The target is a DUF4254 domain-containing protein from Nocardia huaxiensis, and the sequence used may represent just one domain. The binding site is largely helical, mixing exposed hydrophobic side chains with histidines and charged residues. A 68-residue minibinder lies against it with two helices.

Target sequence: MKLSSELWADHRRRRLEPPAPTESAFPTGEALLSAIRNHHIDDHPLTRYANKLGTVHRLLLKIPGTRTMLGIERVELIHAIDSWARTGDPTRQSCGSLGARIDLIAETQVRAYHLLMSEDPGDPRVHAAWHDLAQLVDDYTCATAESAS

Starting binder: SRRIEEVLEIIRAFAEYYEEEARAVIADGGGSESSRRRISRIKRAFVFAVDFLIDLIRALRASSSSSS

A model of the two together, with the target as the first chain:
Amino acid sequence: MKLSSELWADHRRRRLEPPAPTESAFPTGEALLSAIRNHHIDDHPLTRYANKLGTVHRLLLKIPGTRTMLGIERVELIHAIDSWARTGDPTRQSCGSLGARIDLIAETQVRAYHLLMSEDPGDPRVHAAWHDLAQLVDDYTCATAESAS
Amino acid sequence: SRRIEEVLEIIRAFAEYYEEEARAVIADGGGSESSRRRISRIKRAFVFAVDFLIDLIRALRASSSSSS
């Protein structure tokens, strides 16, 4: 069995499948990641907030002297996400701060990419960062799937 | 260009690394719930990194075409 070809088939299948409906639902983890890397931003408040968090974290790496101003914007974005979750279906509030969760995903993706481009591909720190990201996205998916049902 | 080739090399290295990692999990006792979660995490880490790297290749191709 070729595990590499299975991984590639799984990847292709996922990119061709239509996204789940999102009017009152949460975006997929994949949609959040796409927005964070500034590739595609769905018309959803959470993907728009995630896109801005991605920008904040990229700037925090690039320009450390703006840490106070970017920290304020980061907190405001976390609160905006939590406010959106609170004003929607009451069952959305089941798993702590959604804003903190999405912020951590954005920070981790930005860090994982930075490590990937600055270190050897075989460095354990690079792989650990991408495993951390996968865990956080799985946690988000489980938390939001339970809330949506 | 050299940057696109470097990104392709990273993709190949990731595929080999994660394929070996998955194989090791299966050898340690595939079929358990813990092992299934580890395999799922390996697949997701690979997909997330490859999605990012494919988007980077597209951006690099667009930049190369429009800049001298």

All structures and outcomes here are computed, and no experiment supports them. Every swap is in the binder, and each variant is compared with the working design, the best so far.

## Variant 1: position 55

Asp55, in the binder's second helix, forms a salt bridge with target Arg37 and touches target His39. Swapping it to Tyr is predicted to be damaging. The variant cannot be placed reliably, perhaps because a neutral ring cannot replace the charge pair.

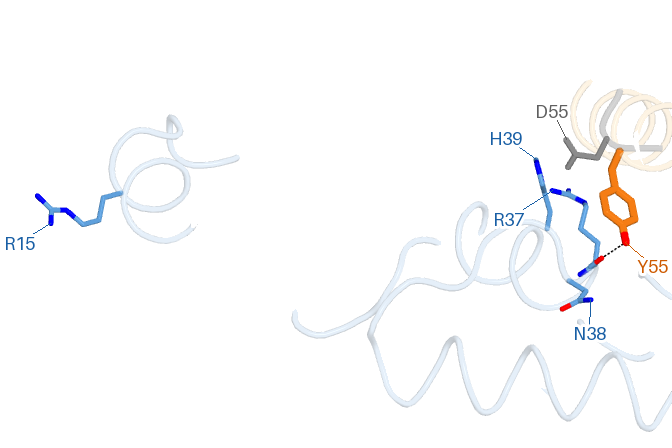
Asp55 to Tyr near target Arg37 and His39, with the old side chain gray, the new one orange and target residues blue. Only one of the repeated predictions is pictured each time, with dashes for its possible hydrogen bonds; the text goes by what most predictions agree on, which may be fewer bonds.

## Variant 2: position 21

Glu21, in the first helix, hydrogen-bonds to target His131. Glu21 to Asp is predicted to be tolerated, with essentially no change. The shorter acid bonds to target His127 instead, while binder Phe14 loses contact with that histidine. One bond seemingly substitutes for another, and the working design keeps Glu21.

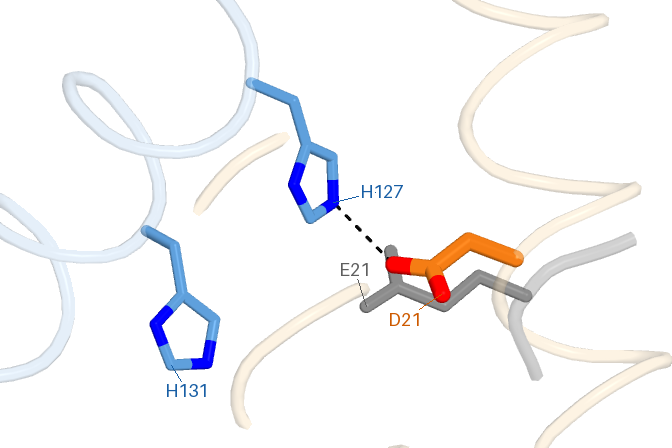
Glu21 to Asp beside target His127 and His131.

## Variant 3: position 10

Ile10 to His replaces a first-helix residue resting against target Leu116. The swap is predicted to be damaging and leaves the binding mode uncertain. A polar ring probably suits this hydrophobic neighbor poorly.

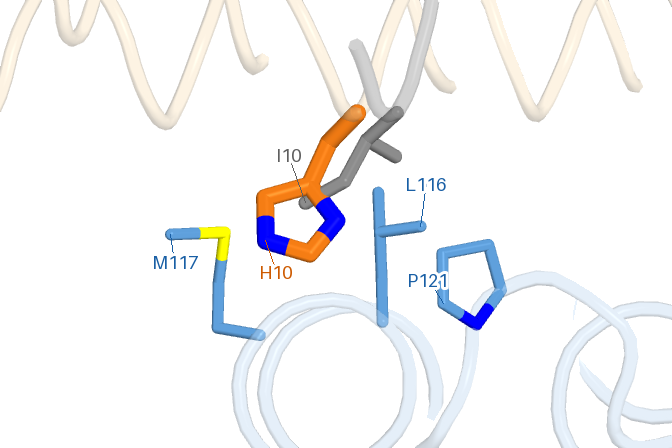
Ile10 to His near target Leu116, Met117 and Pro121.

## Variant 4: positions 21 and 53

Glu21 to Lys changes the partner of target His131, and Leu53 to Ile changes a second-helix contact with target Leu116. Together they are predicted to be severely damaging, and no dependable complex emerges. Lysine cannot accept a hydrogen bond, and isoleucine branches closer to the backbone; either could be responsible.

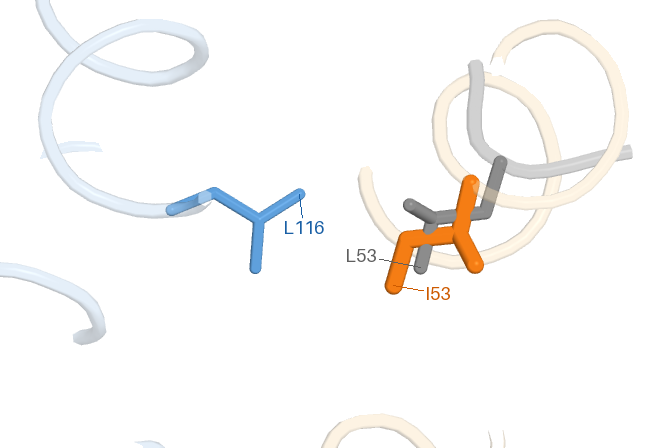
Leu53 to Ile beside target Leu116.

## Variant 5: positions 13 and 48

Ala13 touches target Pro121, while Phe48 nestles among target Leu33, Trp130, Leu133, Ala134 and Val137. Ala13 to Glu with Phe48 to Arg is predicted to be highly damaging. The binder's placement becomes unclear. Burying a charge in the hydrophobic pocket is a plausible cause, although Glu13 may contribute.

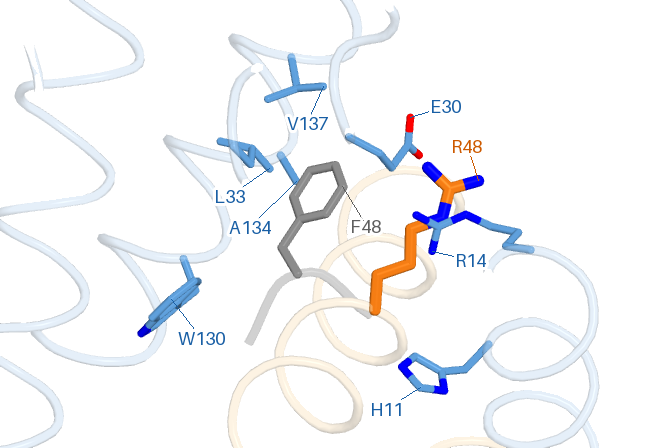
Phe48 to Arg, overlaid on the earlier pose, near target Leu33, Trp130, Ala134 and Val137.

## Variant 6: positions 18 and 42

Tyr18 hydrogen-bonds to target His127 and leans on it and target His131; Ile42 also touches His131. Tyr18 to Ser with Ile42 to Ser is predicted to be strongly advantageous, and this variant becomes the working design. Ser18 only grazes His127, as Ser42 does His131. Binder Tyr17 gains contact with target Gly122, and binder Ala22 with target Leu3. Less bulk may let the helices settle better, though neither swap can be credited alone.

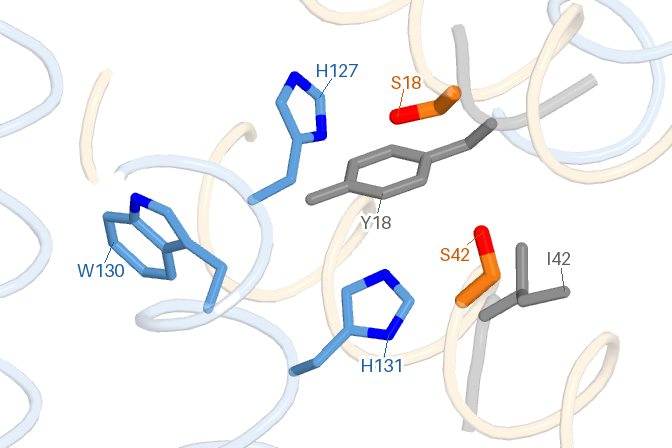
Tyr18 to Ser and Ile42 to Ser near target His127, Trp130 and His131.

## Variant 7: position 52

Phe52, in the second helix, touches target Arg37, Gln109, Tyr113 and Trp130. A swap to Leu is predicted to be very damaging. Leucine keeps the same neighbors, and although binder Arg44 loses its packing against target Asp138, the contacts do not explain so large a decline.

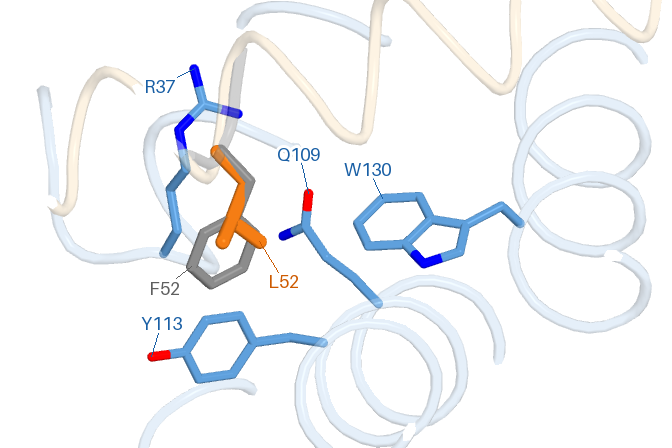
Phe52 to Leu among target Arg37, Gln109, Tyr113 and Trp130.

## Variant 8: position 52

Phe52 to Ser replaces the same ring with a small polar group. This is predicted to be advantageous and is carried forward. Ser52 hydrogen-bonds to target Gln109 and still touches target Tyr113, while binder Leu56 shifts from Tyr113 to target Met117. The new bond, which neither Phe nor Leu can offer, may explain the gain. Arg44 again loses its packing against target Asp138, so that loss alone is unlikely to explain the leucine result.

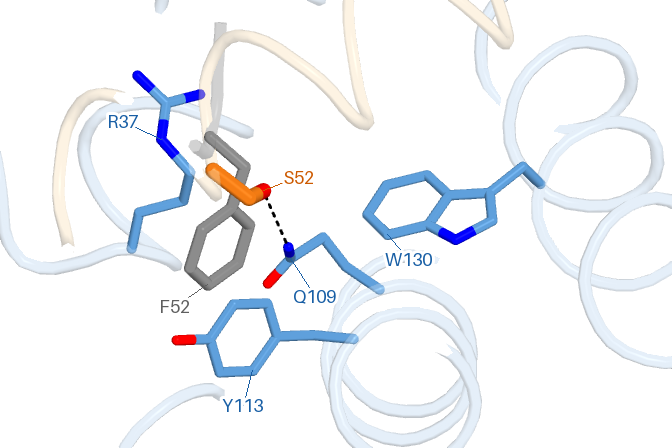
Phe52 to Ser among target Arg37, Gln109, Tyr113 and Trp130.

## Variant 9: positions 17 and 52

Tyr17 lies against target Gly122 and His127, and Ser52 bonds to target Gln109. For Tyr17 to Asp with Ser52 to Ala, the effect is predicted to be severely damaging. No trustworthy arrangement is found. Losing the serine hydroxyl could matter, as could placing an acid near target Asp123.

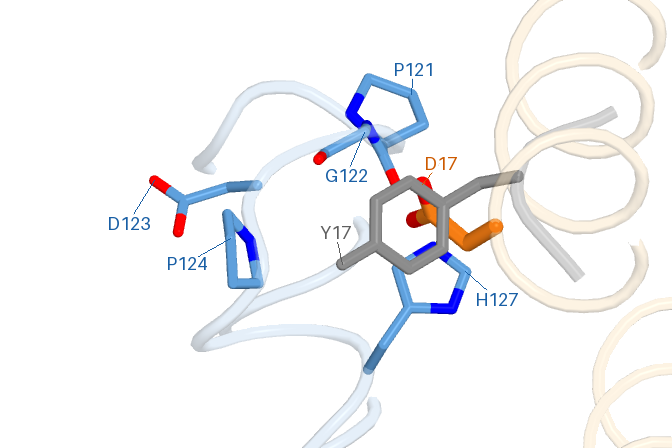
Tyr17 to Asp, overlaid on the earlier pose, near target Gly122, Asp123 and His127.

## Variant 10: positions 49 and 52

Ala49 sits against target Trp130. Ala49 to Glu, again with Ser52 to Ala at the Gln109 contact, is predicted to be highly damaging. The docking is unresolved. Glutamate may crowd the tryptophan, and alanine cannot make the serine's bond, but their effects are not separated.

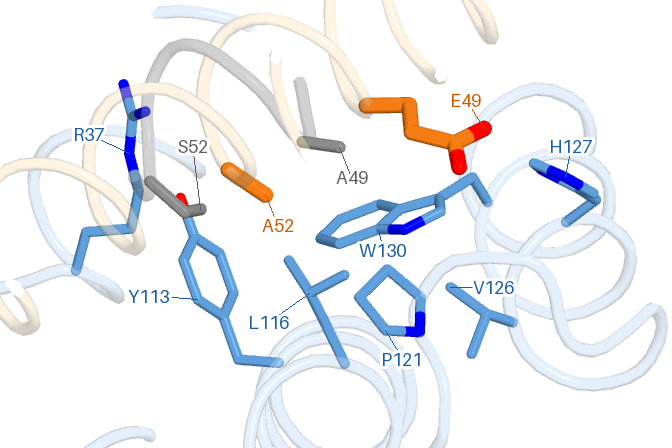
Ala49 to Glu and Ser52 to Ala near target Tyr113, Leu116 and Trp130.

## Variant 11: positions 55 and 56

Asp55 to Ser changes the partner of target Arg37 and His39, while Leu56 to Met changes the contact with target Met117. The pair is predicted to be very damaging, with no well-defined complex. As with Tyr55, the missing negative charge is a likely factor, though Met56 may share responsibility.

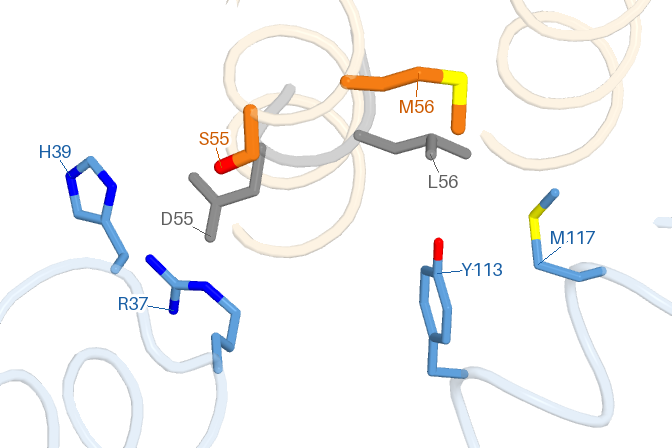
Asp55 to Ser and Leu56 to Met, overlaid on the earlier pose, near target Arg37, His39 and Met117.

## Variant 12: positions 17 and 44

Tyr17 touches target Gly122 and His127, and Arg44 forms a salt bridge with target Asp138. Combining Tyr17 to Gln with Arg44 to Glu is predicted to be severely damaging. The binder's position is left in doubt. Repulsion between Glu44 and Asp138 is plausible, but Gln17 is not tested alone.

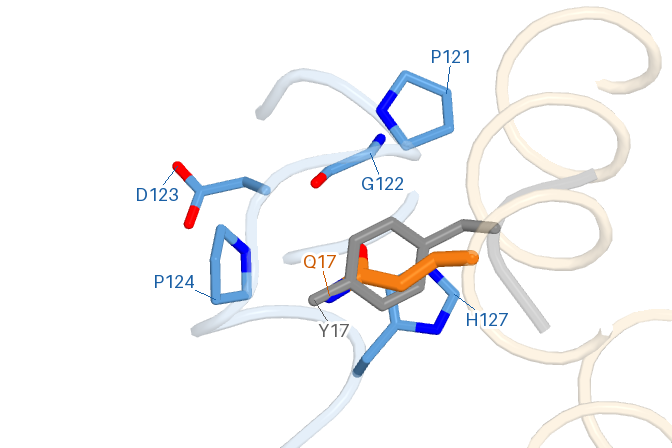
Tyr17 to Gln, overlaid on the earlier pose, near target Gly122 and His127.

## Variant 13: position 41

Arg41, in the second helix, touches target Ala134 and Gln135 and hydrogen-bonds to the latter. Arg41 to Lys is predicted to be highly damaging, and the model yields no reliable placement. Since the charge is preserved, arginine's reach and broad hydrogen-bonding group probably matter.

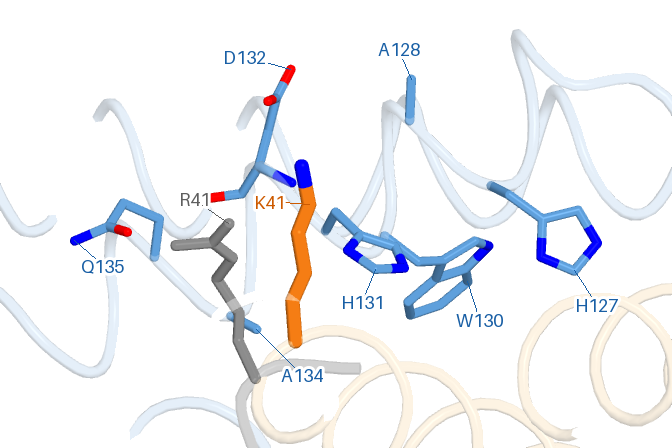
Arg41 to Lys, overlaid on the earlier pose, near target Ala134 and Gln135.

## Variant 14: positions 17 and 44

Tyr17 to Gly removes the ring beside target Gly122 and His127, and Arg44 to Leu replaces the partner of target Asp138. The combination is predicted to be advantageous and joins the working design. Leu44 rests on target Ala134, while Gly17 only brushes His127. Binder Glu21 now touches and bonds to His127, and binder Phe14 gains contact with target Val126. Extra room near the histidine and the new hydrophobic contact may both help; evidently the salt bridge is dispensable here.

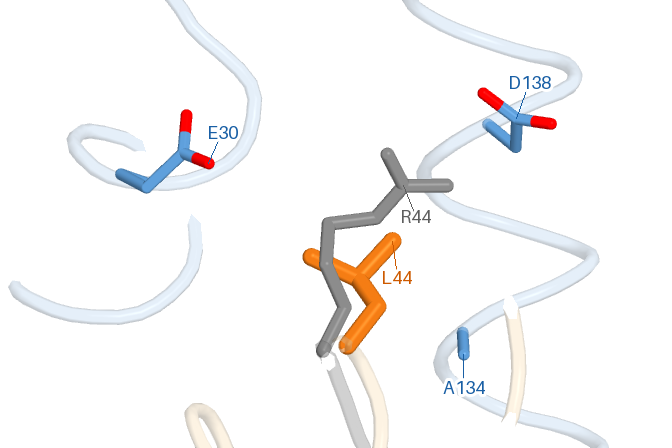
Arg44 to Leu near target Ala134 and Asp138.

## Variant 15: positions 41 and 55

Arg41 bonds to target Gln135, and Asp55 pairs with target Arg37. Arg41 to Lys with Asp55 to Glu is predicted to be very damaging, leaving no credible binding mode. Lys41 alone did similar harm earlier, so this says little about Glu55.

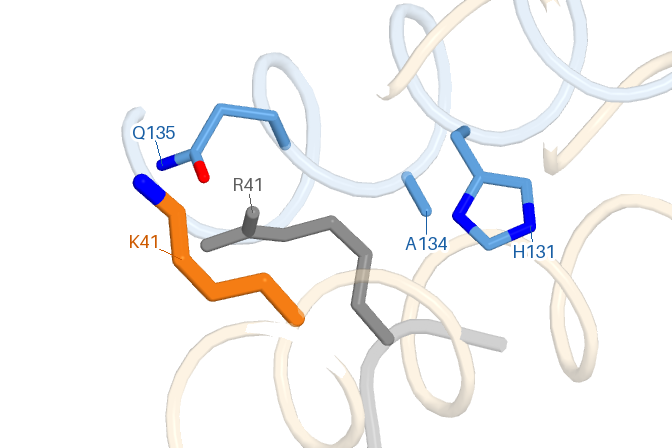
Arg41 to Lys, overlaid on the earlier pose, near target His131, Ala134 and Gln135.

## Variant 16: positions 21 and 31

Glu21 now bonds to target His127 and His131, whereas Gly31, in a binder loop, has no consistent target contact. Glu21 to Arg with Gly31 to Asn is predicted to be severely damaging. Arg21 touches His127 but makes neither bond, Asn31 finds no lasting partner, and binder Ser52 loses its bond to target Gln109. The histidines may prefer an acid, although the loop swap could also disturb the binder.

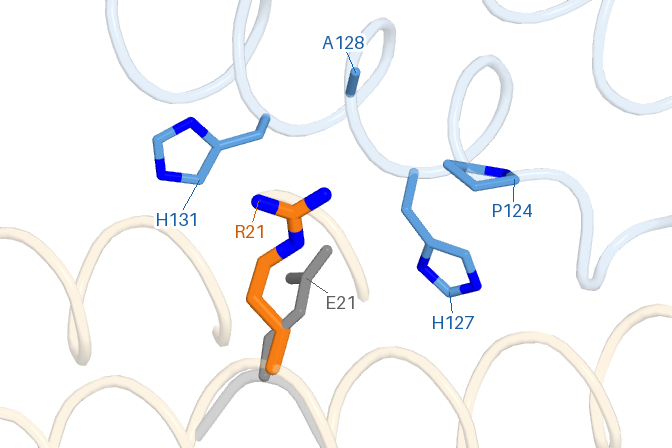
Glu21 to Arg near target His127 and His131, with the old binder overlaid on the new pose.

## The resulting design

The best design is variant 14, which carries Tyr17 to Gly, Tyr18 to Ser, Ile42 to Ser, Arg44 to Leu and Phe52 to Ser. Its interface is modelled with confidence and is predicted to be far better than the starting one.

Final binder: SRRIEEVLEIIRAFAEGSEEEARAVIADGGGSESSRRRISRSKLAFVFAVDSLIDLIRALRASSSSSS

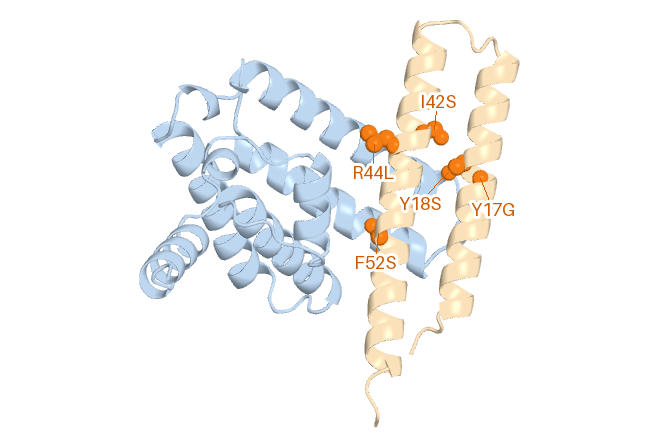
The final complex, with the target pale blue, the binder pale orange and the changed side chains as orange spheres.

The predictions favor a hydrophobic center. Binder Phe48 occupies the pocket beside target Trp130, with Phe14, Ala45 and Ala49 also against that tryptophan. Binder Ile10, Leu53 and Leu56 cover target Leu116 and Met117, and Leu44 meets target Ala134. Most of these roles rest on modelled contacts or paired swaps.

Around this center, the predictions favor specific polar partners: an acid at binder position 21 for target His127 and His131, Arg41 for target Gln135, Ser52 for target Gln109, and Asp55 for target Arg37. Small residues at binder positions 17, 18 and 42 appear to suit the histidine edge.

They argue against His10, Lys41, Leu52 and Tyr55 in the binder. Less certainly, because the swaps came in pairs, they discourage charges in the hydrophobic center, a base at position 21, an acid at 17 or 44, and Ala at 52.